# Reshaping a nanobody against the putative HNH nuclease YajD

The starting design was a 114-residue nanobody that sat against the putative HNH nuclease YajD, or possibly one domain of it, mainly through its CDR2 loop and the neighboring framework. All structures and effects on binding described here were computed, and none was measured in an experiment.

Target sequence: MLKSCVYCGDIHDRKYVCDKKPNKQKVISKADKFRWTKAWQNKRKYIRDRDRHMCQVCLRELYNTQQRYNYTNIQVHHVVPLVEDFSKRLDDSNLISVCTYHHSMAERGEISREELFNIK

Starting nanobody: QVQLVETGGGLVQPGGSLRLSCTASGFTIRDKLATWYRQAPGKQRELVAVILPYDGETNYTDSVRGRFTISRDNTKNMVYLQMNSLKPEDTAVYYCNVPELNSWGQGTQVTVSS

Backbone model:
């Protein structure tokens, strides 16, 4: 049975999801707000310089490293995640530069936090 | 607009020398990490040399260390690769790259042939 749509005013099936239906409201996390801060931007630059712009896991030739000197797609990783302990967000010892491949491994727990703390 | 243009490739005999140039526009090379990569036919692209922002510290892949020198001219916004003691194994397309900007040039061919 066809019914008038409250979102667009057209007639379509009750089961049809109208593309004029309002989107969900996005929630901005505490971690998202932190990553926008100048303090984080400055710390990120400092850590990248400390790590000489290289993936620190690749530099030690660990975990399927293809090239020891890897300067591509380098992220500054929080060993203890922001959502677990926000107080460590700017601690140099909790921060390490890693490439996308090794970042994903760390996120999946395939590289332990103990190992990441000891690499530095 | 960010742009990198490589020049200076060519044909050279083994033991010869060649200088590659990379002209950067749309950004300041002094505050960016710059790299040279090369790709030989049928092989993966490999890092050749890197120069770090500001202090100009350099690094090289082991196969070119002592033979190649990366340098930067901040006045001209250019990066160079001086290649000495060239070997047939150095034959490749050479690319200038700024990883932070994910910016690549179109490459310049270097051929070392006896």
């Amino acid at each position: 049975m066809l019914k008038s749509c409250v979102y667009c005013g057209d007639i379509h099936d009750r089961k049809y999801v109208c593309d004029k239906k309002p989107n969900k409201q996005k929630v901005i996390s505490k971690a998202d707000k932190f990553r926008w801060t100048k303090a984080w931007q400055n710390k990120r630059k400092y850590i990248r310089d400390r790590d000489r712009h290289m993936c620190q896991v690749c530099l030690r030739e660990l975990y399927n490293t293809q090239q020891r000197y890897n300067y591509t797609n380098i992220q500054v990783h929080h060993v203890v995640p922001l959502v677990e302990d926000f107080s460590k967000r700017l601690d140099d010892s909790n921060l390490i530069s890693v490439c996308t491949y090794h970042h994903s491994m760390a996120e999946r727990g395939e590289i332990s936090r103990e190992e990441l703390f000891n690499i530095k | 607009q960010v742009q990198l243009v490589e020049t200076g490739g060519g044909l050279v005999q083994p033991g010869g020398s060649l200088r590659l140039s990379c002209t950067a526009s749309g950004f300041t090379i002094r505050d960016k990490l710059a790299t040279w990569y090369r790709q030989a036919p049928g092989k993966q692209r490999e890092l050749v040399a890197v120069i770090l922002p500001y202090d100009g510290e350099t690094n090289y892949t082991d196969s070119v260390r002592g033979r190649f020198t990366i340098s930067r001219d901040n006045t001209k916004n250019m990066v160079y690769l001086q290649m000495n003691s060239l070997k047939p194994e150095d034959t490749a397309v050479y690319y200038c790259n700024v990883p932070e900007l994910n910016s690549w040039g179109q490459g310049t061919q270097v051929t070392v042939s006896s």

Residues are numbered sequentially along each chain, without an antibody numbering scheme.

The target's His53 and Tyr71 rings formed the center of the site. In CDR1, the binder's Leu33 lay against both. In CDR2, Val50 rested on the target's Tyr71 and Asn59 hydrogen-bonded to it, while Pro53 covered the target's His53 and Leu52 spanned its Arg52 and His53. The binder's Asp55 and Glu57 both formed salt bridges with that arginine.

From the framework, Leu47 touched the target's Tyr69 and Tyr71, Tyr37 hydrogen-bonded to its Thr72, and Arg45 made a backbone hydrogen bond with its Gln67.

Each mutant carried three swaps in the binder and was compared with the parent, meaning the best design up to that point.

## Leu33 to Asp, Pro53 to Gln, Glu57 to Trp

This mutant was predicted to be a far weaker binder, and no reliable pose emerged. It put a charge where Leu33 had met two target rings, made position 53 flexible, and removed a salt bridge to the target's Arg52. Any of these could have been responsible.

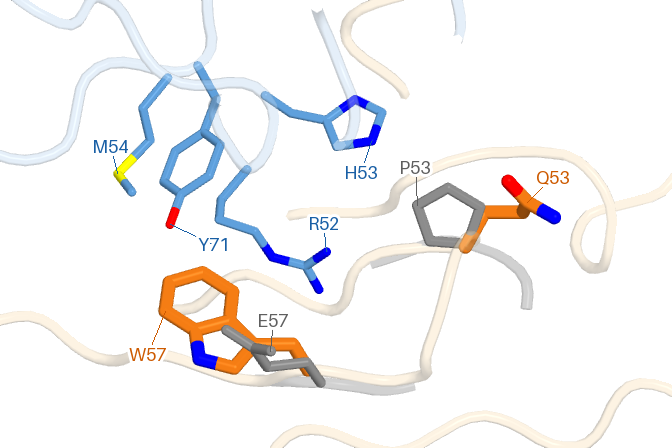
Glu57 to Trp and Pro53 to Gln on the parent's pose, with old side chains gray, new ones orange, and target Arg52, His53 and Tyr71 blue. Each close-up shows one of several predicted models, with close polar atoms joined by dashes; the text goes by what most predictions agree on, which may be fewer bonds.

## Leu33 to Phe, Val50 to Gly, Leu52 to Val

The calculation strongly disfavored this combination and could not place it with confidence. All three original side chains had lain against the target's His53 or Tyr71. Glycine and valine offer less surface than the residues they replaced, and a rigid phenylalanine may have been unable to fill the gaps.

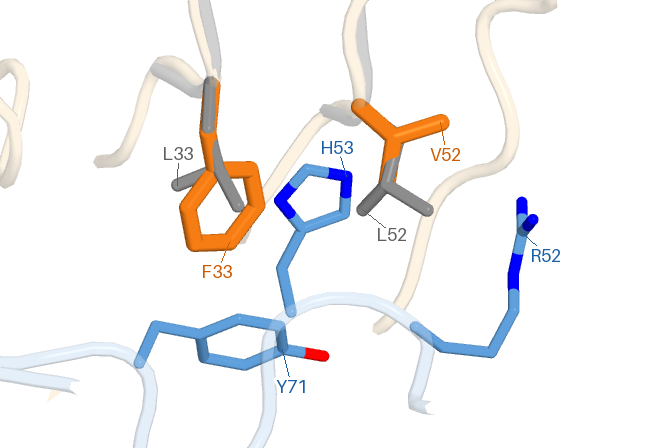
Leu33 to Phe and Leu52 to Val on the parent's pose, near target Arg52, His53 and Tyr71.

## Leu33 to Val, Tyr54 to Arg, Asp55 to Asn

These swaps were predicted to boost binding, and the mutant became the parent. The binder's Tyr54 had made no lasting contact, whereas Arg54 reached a target helix, lying along Lys45 and forming a salt bridge with Asp49. Arginine suits such a spot because it has a long stalk for packing and a charged tip.

The smaller Val33 kept the target's His53 but let go of its Tyr71, and neutral Asn55 gave up the bridge to its Arg52. Elsewhere, the binder's Leu47 lost the target's Tyr69, while its Leu52 and Pro99 gained Tyr71. Glu100, beside Pro99 in CDR3, formed a salt bridge with the target's Arg48. The new charge pairs plausibly outweighed the losses, though no swap was tested alone.

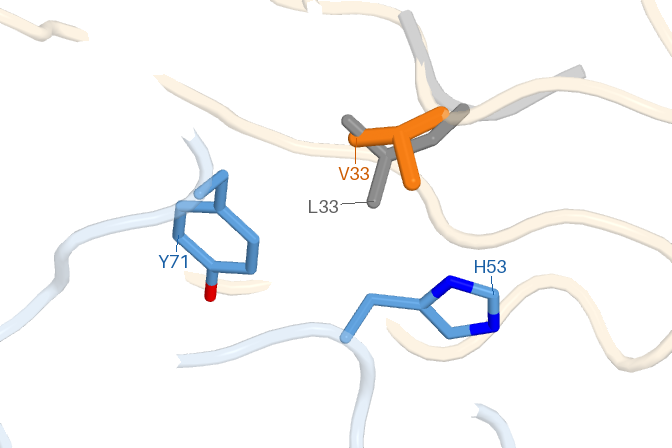
Leu33 to Val beside target His53 and Tyr71.

## Val33 to Gln, Pro53 to Asp, Glu100 to Tyr

The mutant ranked far lower, with no trustworthy pose. Two nonpolar contacts with the target's His53 passed to polar side chains, which are costly to bury. Tyrosine also could not reproduce Glu100's salt bridge with the target's Arg48.

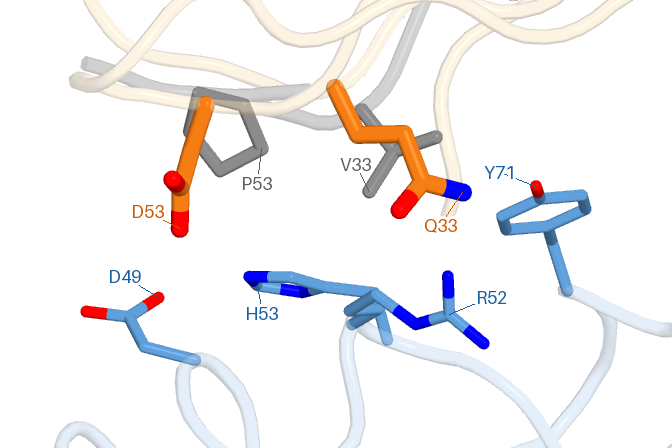
Val33 to Gln and Pro53 to Asp on the parent's pose, near target Asp49, His53 and Tyr71.

## Leu52 to Trp, Pro53 to Ser, Glu100 to Leu

Predicted binding fell sharply, and the binder's position became uncertain. Leu52 had fitted among the target's Arg52, His53 and Tyr71, where tryptophan may have been too bulky. The mutant also lost the proline ring and the acid facing the target's Arg48.

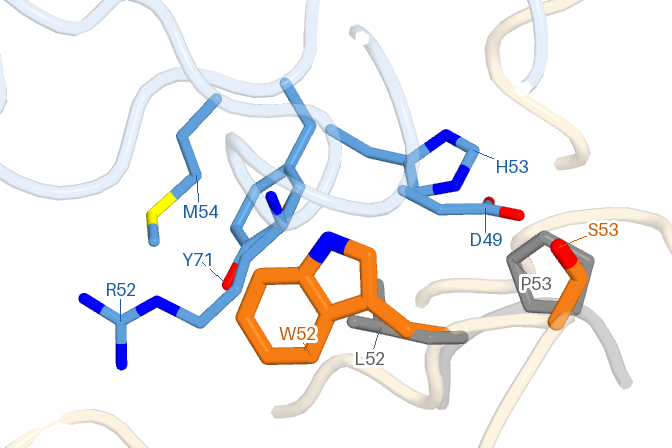
Leu52 to Trp and Pro53 to Ser on the parent's pose, near target Arg52, His53 and Tyr71.

## Pro53 to His, Glu57 to Asp, Pro99 to Thr

Together these swaps were predicted to be very harmful, leaving no dependable pose. The two prolines had rested on the target's His53 and Tyr71, and probably also stiffened their own loops. Aspartate kept Glu57's charge but, being one carbon shorter, may have reached the target's Arg52 less well.

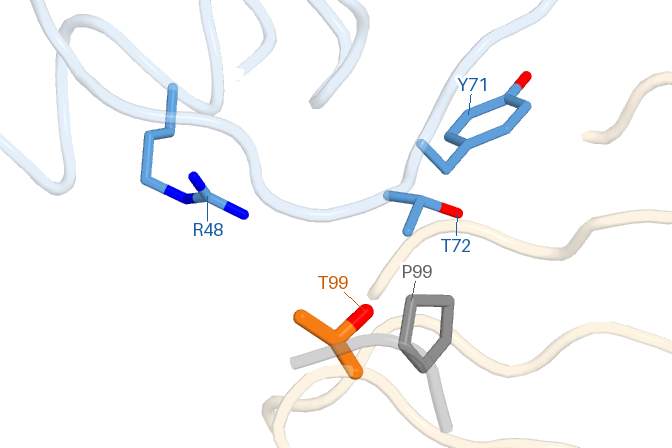
Pro99 to Thr on the parent's pose, near target Arg48, Tyr71 and Thr72.

## Val33 to Ala, Val50 to Phe, Glu100 to Asp

A much weaker binder was expected here, and the model settled on no clear placement. Alanine offered less surface to the target's His53, phenylalanine may have crowded its Tyr71, and aspartate shortened the reach to its Arg48. Keeping each residue's broad chemical class was not enough.

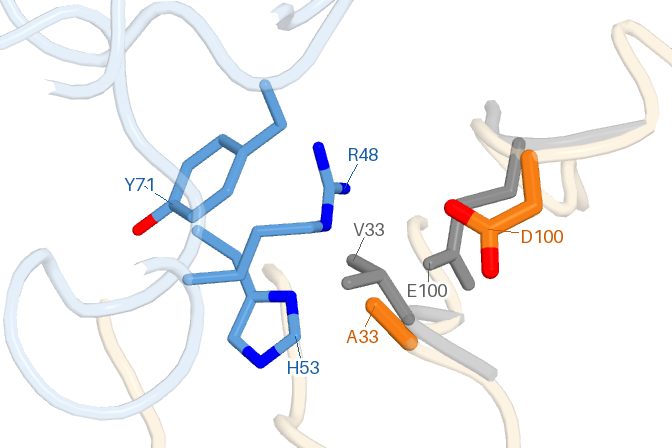
Glu100 to Asp and Val33 to Ala on the parent's pose, near target Arg48, His53 and Tyr71.

## Val33 to Tyr, Leu52 to Gln, Pro53 to Asn

This set was heavily disfavored and gave no convincing pose. All three binder positions had touched the target's His53. Surrounding that ring with a large aromatic and two amides probably spoiled a close nonpolar fit.

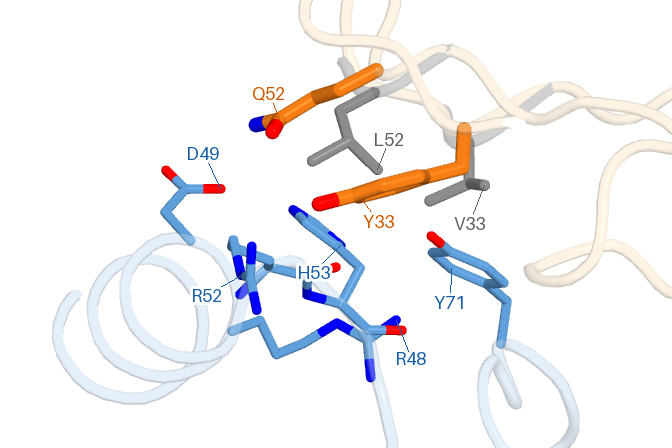
Val33 to Tyr and Leu52 to Gln on the parent's pose, near target Arg52, His53 and Tyr71.

## Val33 to Leu, Glu57 to Ser, Asn59 to Asp

The swaps were predicted to diminish binding greatly, and the pose was unresolved. Serine could not form Glu57's salt bridge with the target's Arg52, and aspartate added a charge where Asn59 had hydrogen-bonded to its Tyr71. Leu33 had been accommodated in the starting design, although among different neighbors.

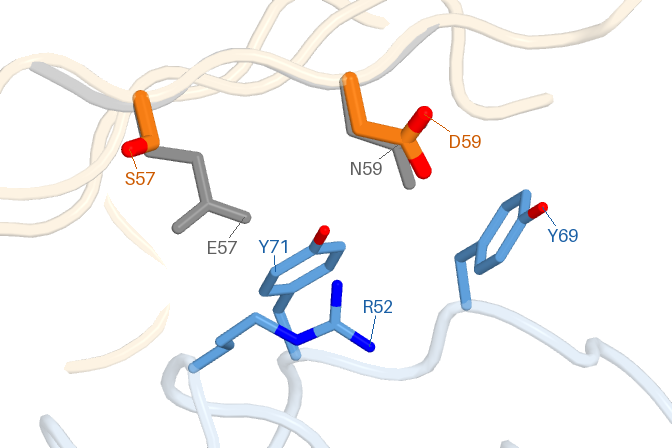
Asn59 to Asp and Glu57 to Ser on the parent's pose, near target Arg52, Tyr69 and Tyr71.

## Asp31 to Asn, Val33 to Leu, Asn55 to Asp

This mutant ranked far below the parent and lacked a credible pose. Two swaps merely restored starting residues, and of the three positions only Val33 had touched the target steadily, at His53. The contacts do not explain so large a drop. Residues that suited the starting design may have fitted less well alongside the binder's Arg54.

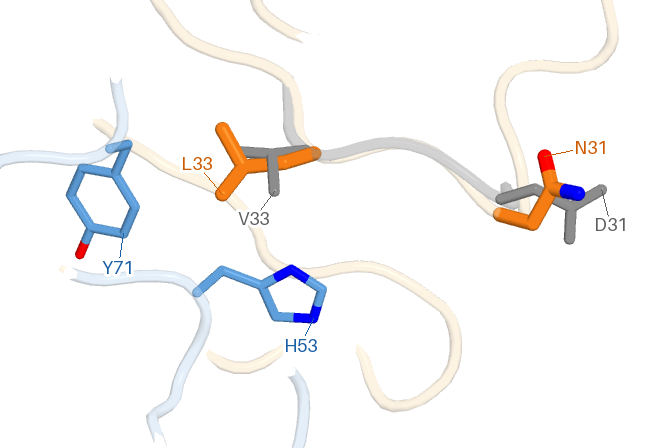
Val33 to Leu and Asp31 to Asn on the parent's pose, with target His53 and Tyr71.

## Leu52 to Val, Pro53 to Arg, Asn59 to Asp

The calculation ranked this mutant much lower and left its placement in doubt. Valine shortened a central contact, and the new arginine brought a positive charge near the target's Arg52. Aspartate, which lacks asparagine's hydrogen-bond donor, may also have been a poorer partner for the target's Tyr71.

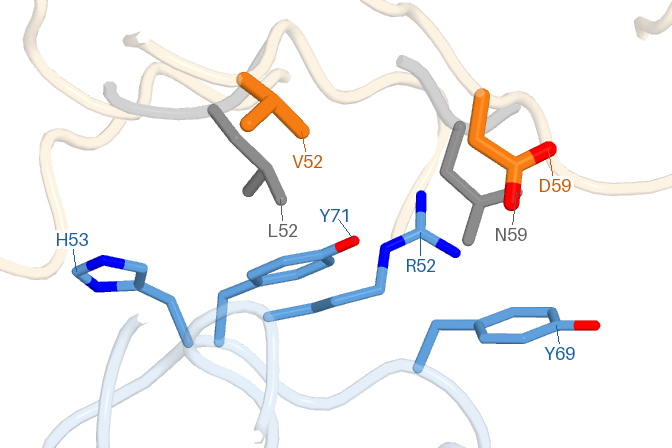
Leu52 to Val and Asn59 to Asp near target Arg52, His53, Tyr69 and Tyr71.

## Val33 to Leu, Pro53 to Ser, Glu57 to Lys

Far weaker binding was predicted, again without a secure pose. Lysine reversed the charge facing the target's Arg52, probably turning attraction into repulsion. The other two swaps altered contacts with the target's His53, so the reversal cannot take all the blame.

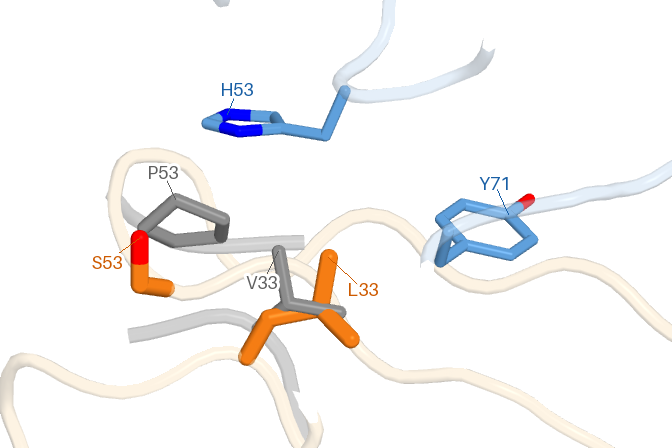
Val33 to Leu and Pro53 to Ser beside target His53 and Tyr71.

## Leu52 to Gln, Pro53 to Ala, Glu100 to Asp

These changes were strongly disfavored, and no well-defined complex resulted. Glutamine made the contact with the target's Arg52, His53 and Tyr71 polar, while alanine lacked proline's ring. The shorter acid may also have strained the bridge to the target's Arg48.

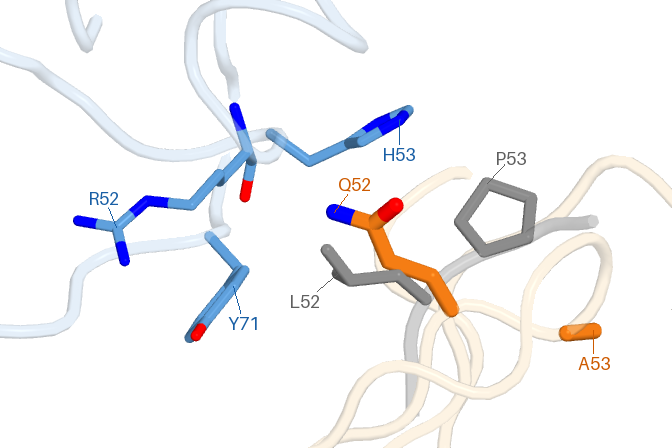
Leu52 to Gln and Pro53 to Ala on the parent's pose, near target Arg52, His53 and Tyr71.

## Val33 to Ile, Leu52 to Asn, Pro53 to Ala

The mutant was expected to bind far more weakly and could not be positioned reliably. Isoleucine added just one carbon beside the target's His53. The loss of the nonpolar Leu52 and Pro53 pair from that same ring seems the likelier cause.

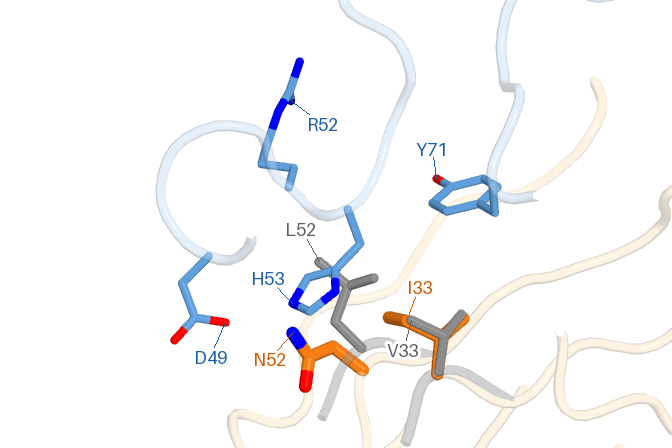
Leu52 to Asn and Val33 to Ile on the parent's pose, near target Arg52, His53 and Tyr71.

## Lys32 to Asp, Ala34 to Gly, Arg54 to Lys

This mutant ranked lower, though less drastically, and it kept a pose. Lys54 preserved the salt bridge to the target's Asp49 and lay against that residue, but lost arginine's contact with its Lys45. The binder's Asn59 lost its hydrogen bond to the target's Tyr71. Its Tyr37 gained one to the target's Thr72, and its Glu100 gained a bridge to the target's Arg44.

A positive charge at position 54 thus did not guarantee the parent's fit. Positions 32 and 34 made no stable contact before or after, but glycine may have loosened CDR1.

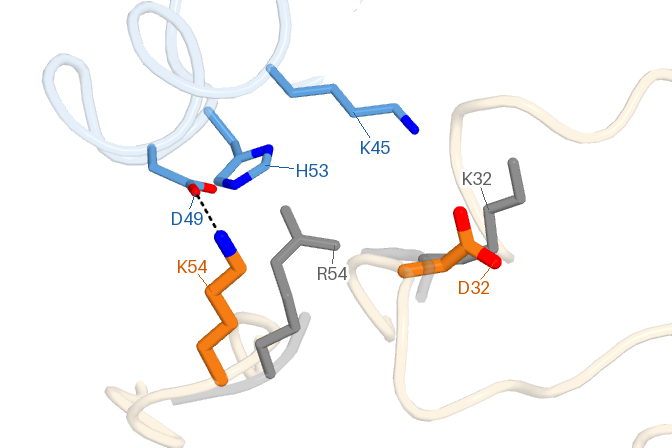
Arg54 to Lys and Lys32 to Asp, with target Lys45, Asp49 and His53.

## Arg30 to Ile, Lys32 to Tyr, Ala34 to Met

The calculation favored this mutant, which became the new parent. None of these CDR1 positions touched the target steadily before or after, and the binder's Leu52 lost its contact with the target's Tyr71, so the contacts do not account for the gain. The new side chains may have steadied CDR1, or removing two positive charges may have eased the approach to an arginine-rich site.

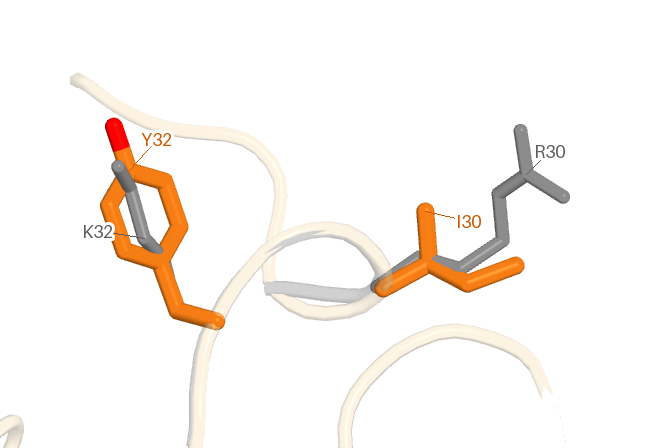
Arg30 to Ile and Lys32 to Tyr, with no target residue close enough to be drawn.

## Val50 to Leu, Leu52 to Val, Glu57 to Pro

Predicted binding dropped steeply, and no firm pose remained. Exchanging valine and leucine moved bulk toward the target's Tyr71 and away from its Arg52 and His53. Proline removed the salt bridge to that arginine and may have distorted the binder's backbone.

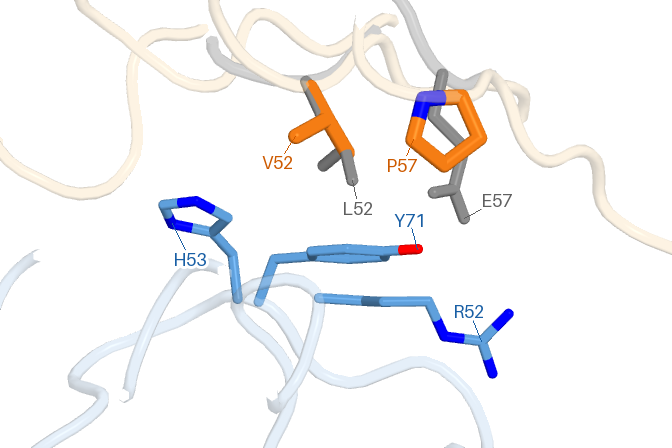
Leu52 to Val and Glu57 to Pro on the parent's pose, near target Arg52, His53 and Tyr71.

## Arg54 to Thr, Glu57 to Gly, Glu100 to Thr

The combination was predicted to be severely harmful, with the pose left undetermined. The original side chains had formed salt bridges with the target's Asp49, Arg52 and Arg48, respectively. Their short, neutral replacements could form none, suggesting that the nonpolar center was not sufficient alone.

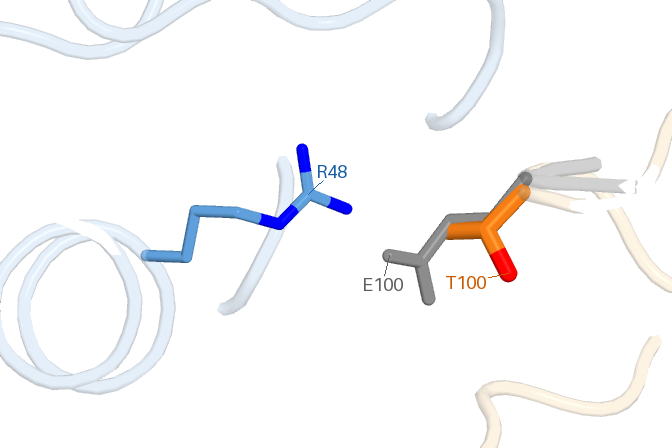
Glu100 to Thr on the parent's pose, beside target Arg48.

## Leu52 to Phe, Arg54 to Tyr, Glu57 to Arg

This mutant ranked far lower and had no reliable placement. Tyrosine removed the charge that had paired with the target's Asp49, and the binder's Arg57 set a like charge against the target's Arg52. Phenylalanine may also have crowded the target's His53.

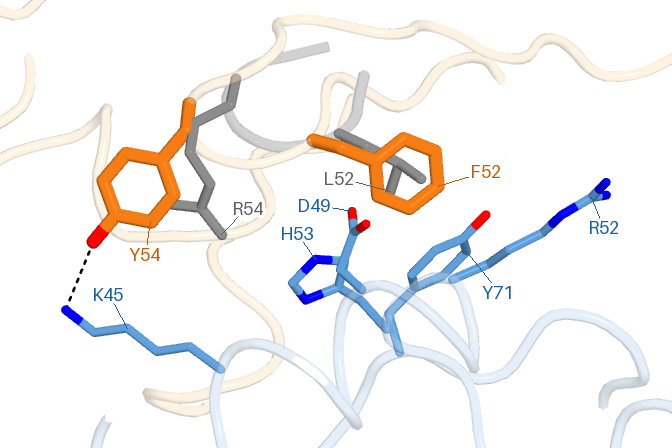
Leu52 to Phe and Arg54 to Tyr near target Lys45, Asp49, Arg52, His53 and Tyr71.

## The final design

The best design carried six swaps: Leu33 to Val, Tyr54 to Arg and Asp55 to Asn, followed by Arg30 to Ile, Lys32 to Tyr and Ala34 to Met. It ranked far higher than the start, and its interface was predicted with confidence.

Final nanobody: QVQLVETGGGLVQPGGSLRLSCTASGFTIIDYVMTWYRQAPGKQRELVAVILPRNGETNYTDSVRGRFTISRDNTKNMVYLQMNSLKPEDTAVYYCNVPELNSWGQGTQVTVSS

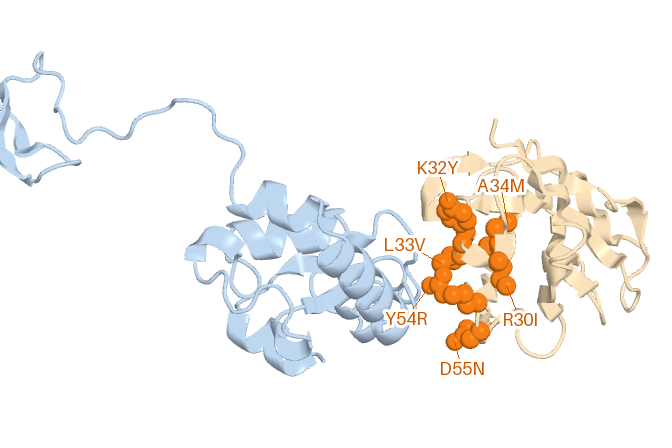
The whole final complex, with the target pale blue, the binder pale orange, and side chains that differ from the start as orange spheres.

## What this target wants from a binder

The predictions favored compact nonpolar side chains around the target's rings. In the final design, Val33, Leu52 and Pro53 covered the target's His53, while Val33, Leu47, Val50 and Pro99 lay against its Tyr71. The binder's Asn59 supplied a neutral hydrogen-bond partner for that tyrosine and also touched the target's Tyr69.

Around this center, the predictions favored long side chains of complementary charge: Arg54 for the target's Asp49, Glu57 for its Arg52, and Glu100 for its Arg48. Each also packed against the target. Away from the contacts, Ile30, Tyr32 and Met34 were favored as a group.

Every mutant that replaced the binder's Leu52, Pro53, Glu57 or Glu100 was strongly disfavored, although the swaps always came in threes and their separate effects remain uncertain. The predictions argue against putting bulky or polar groups in the nonpolar center, and against shortening, neutralizing or reversing the charged side chains around it.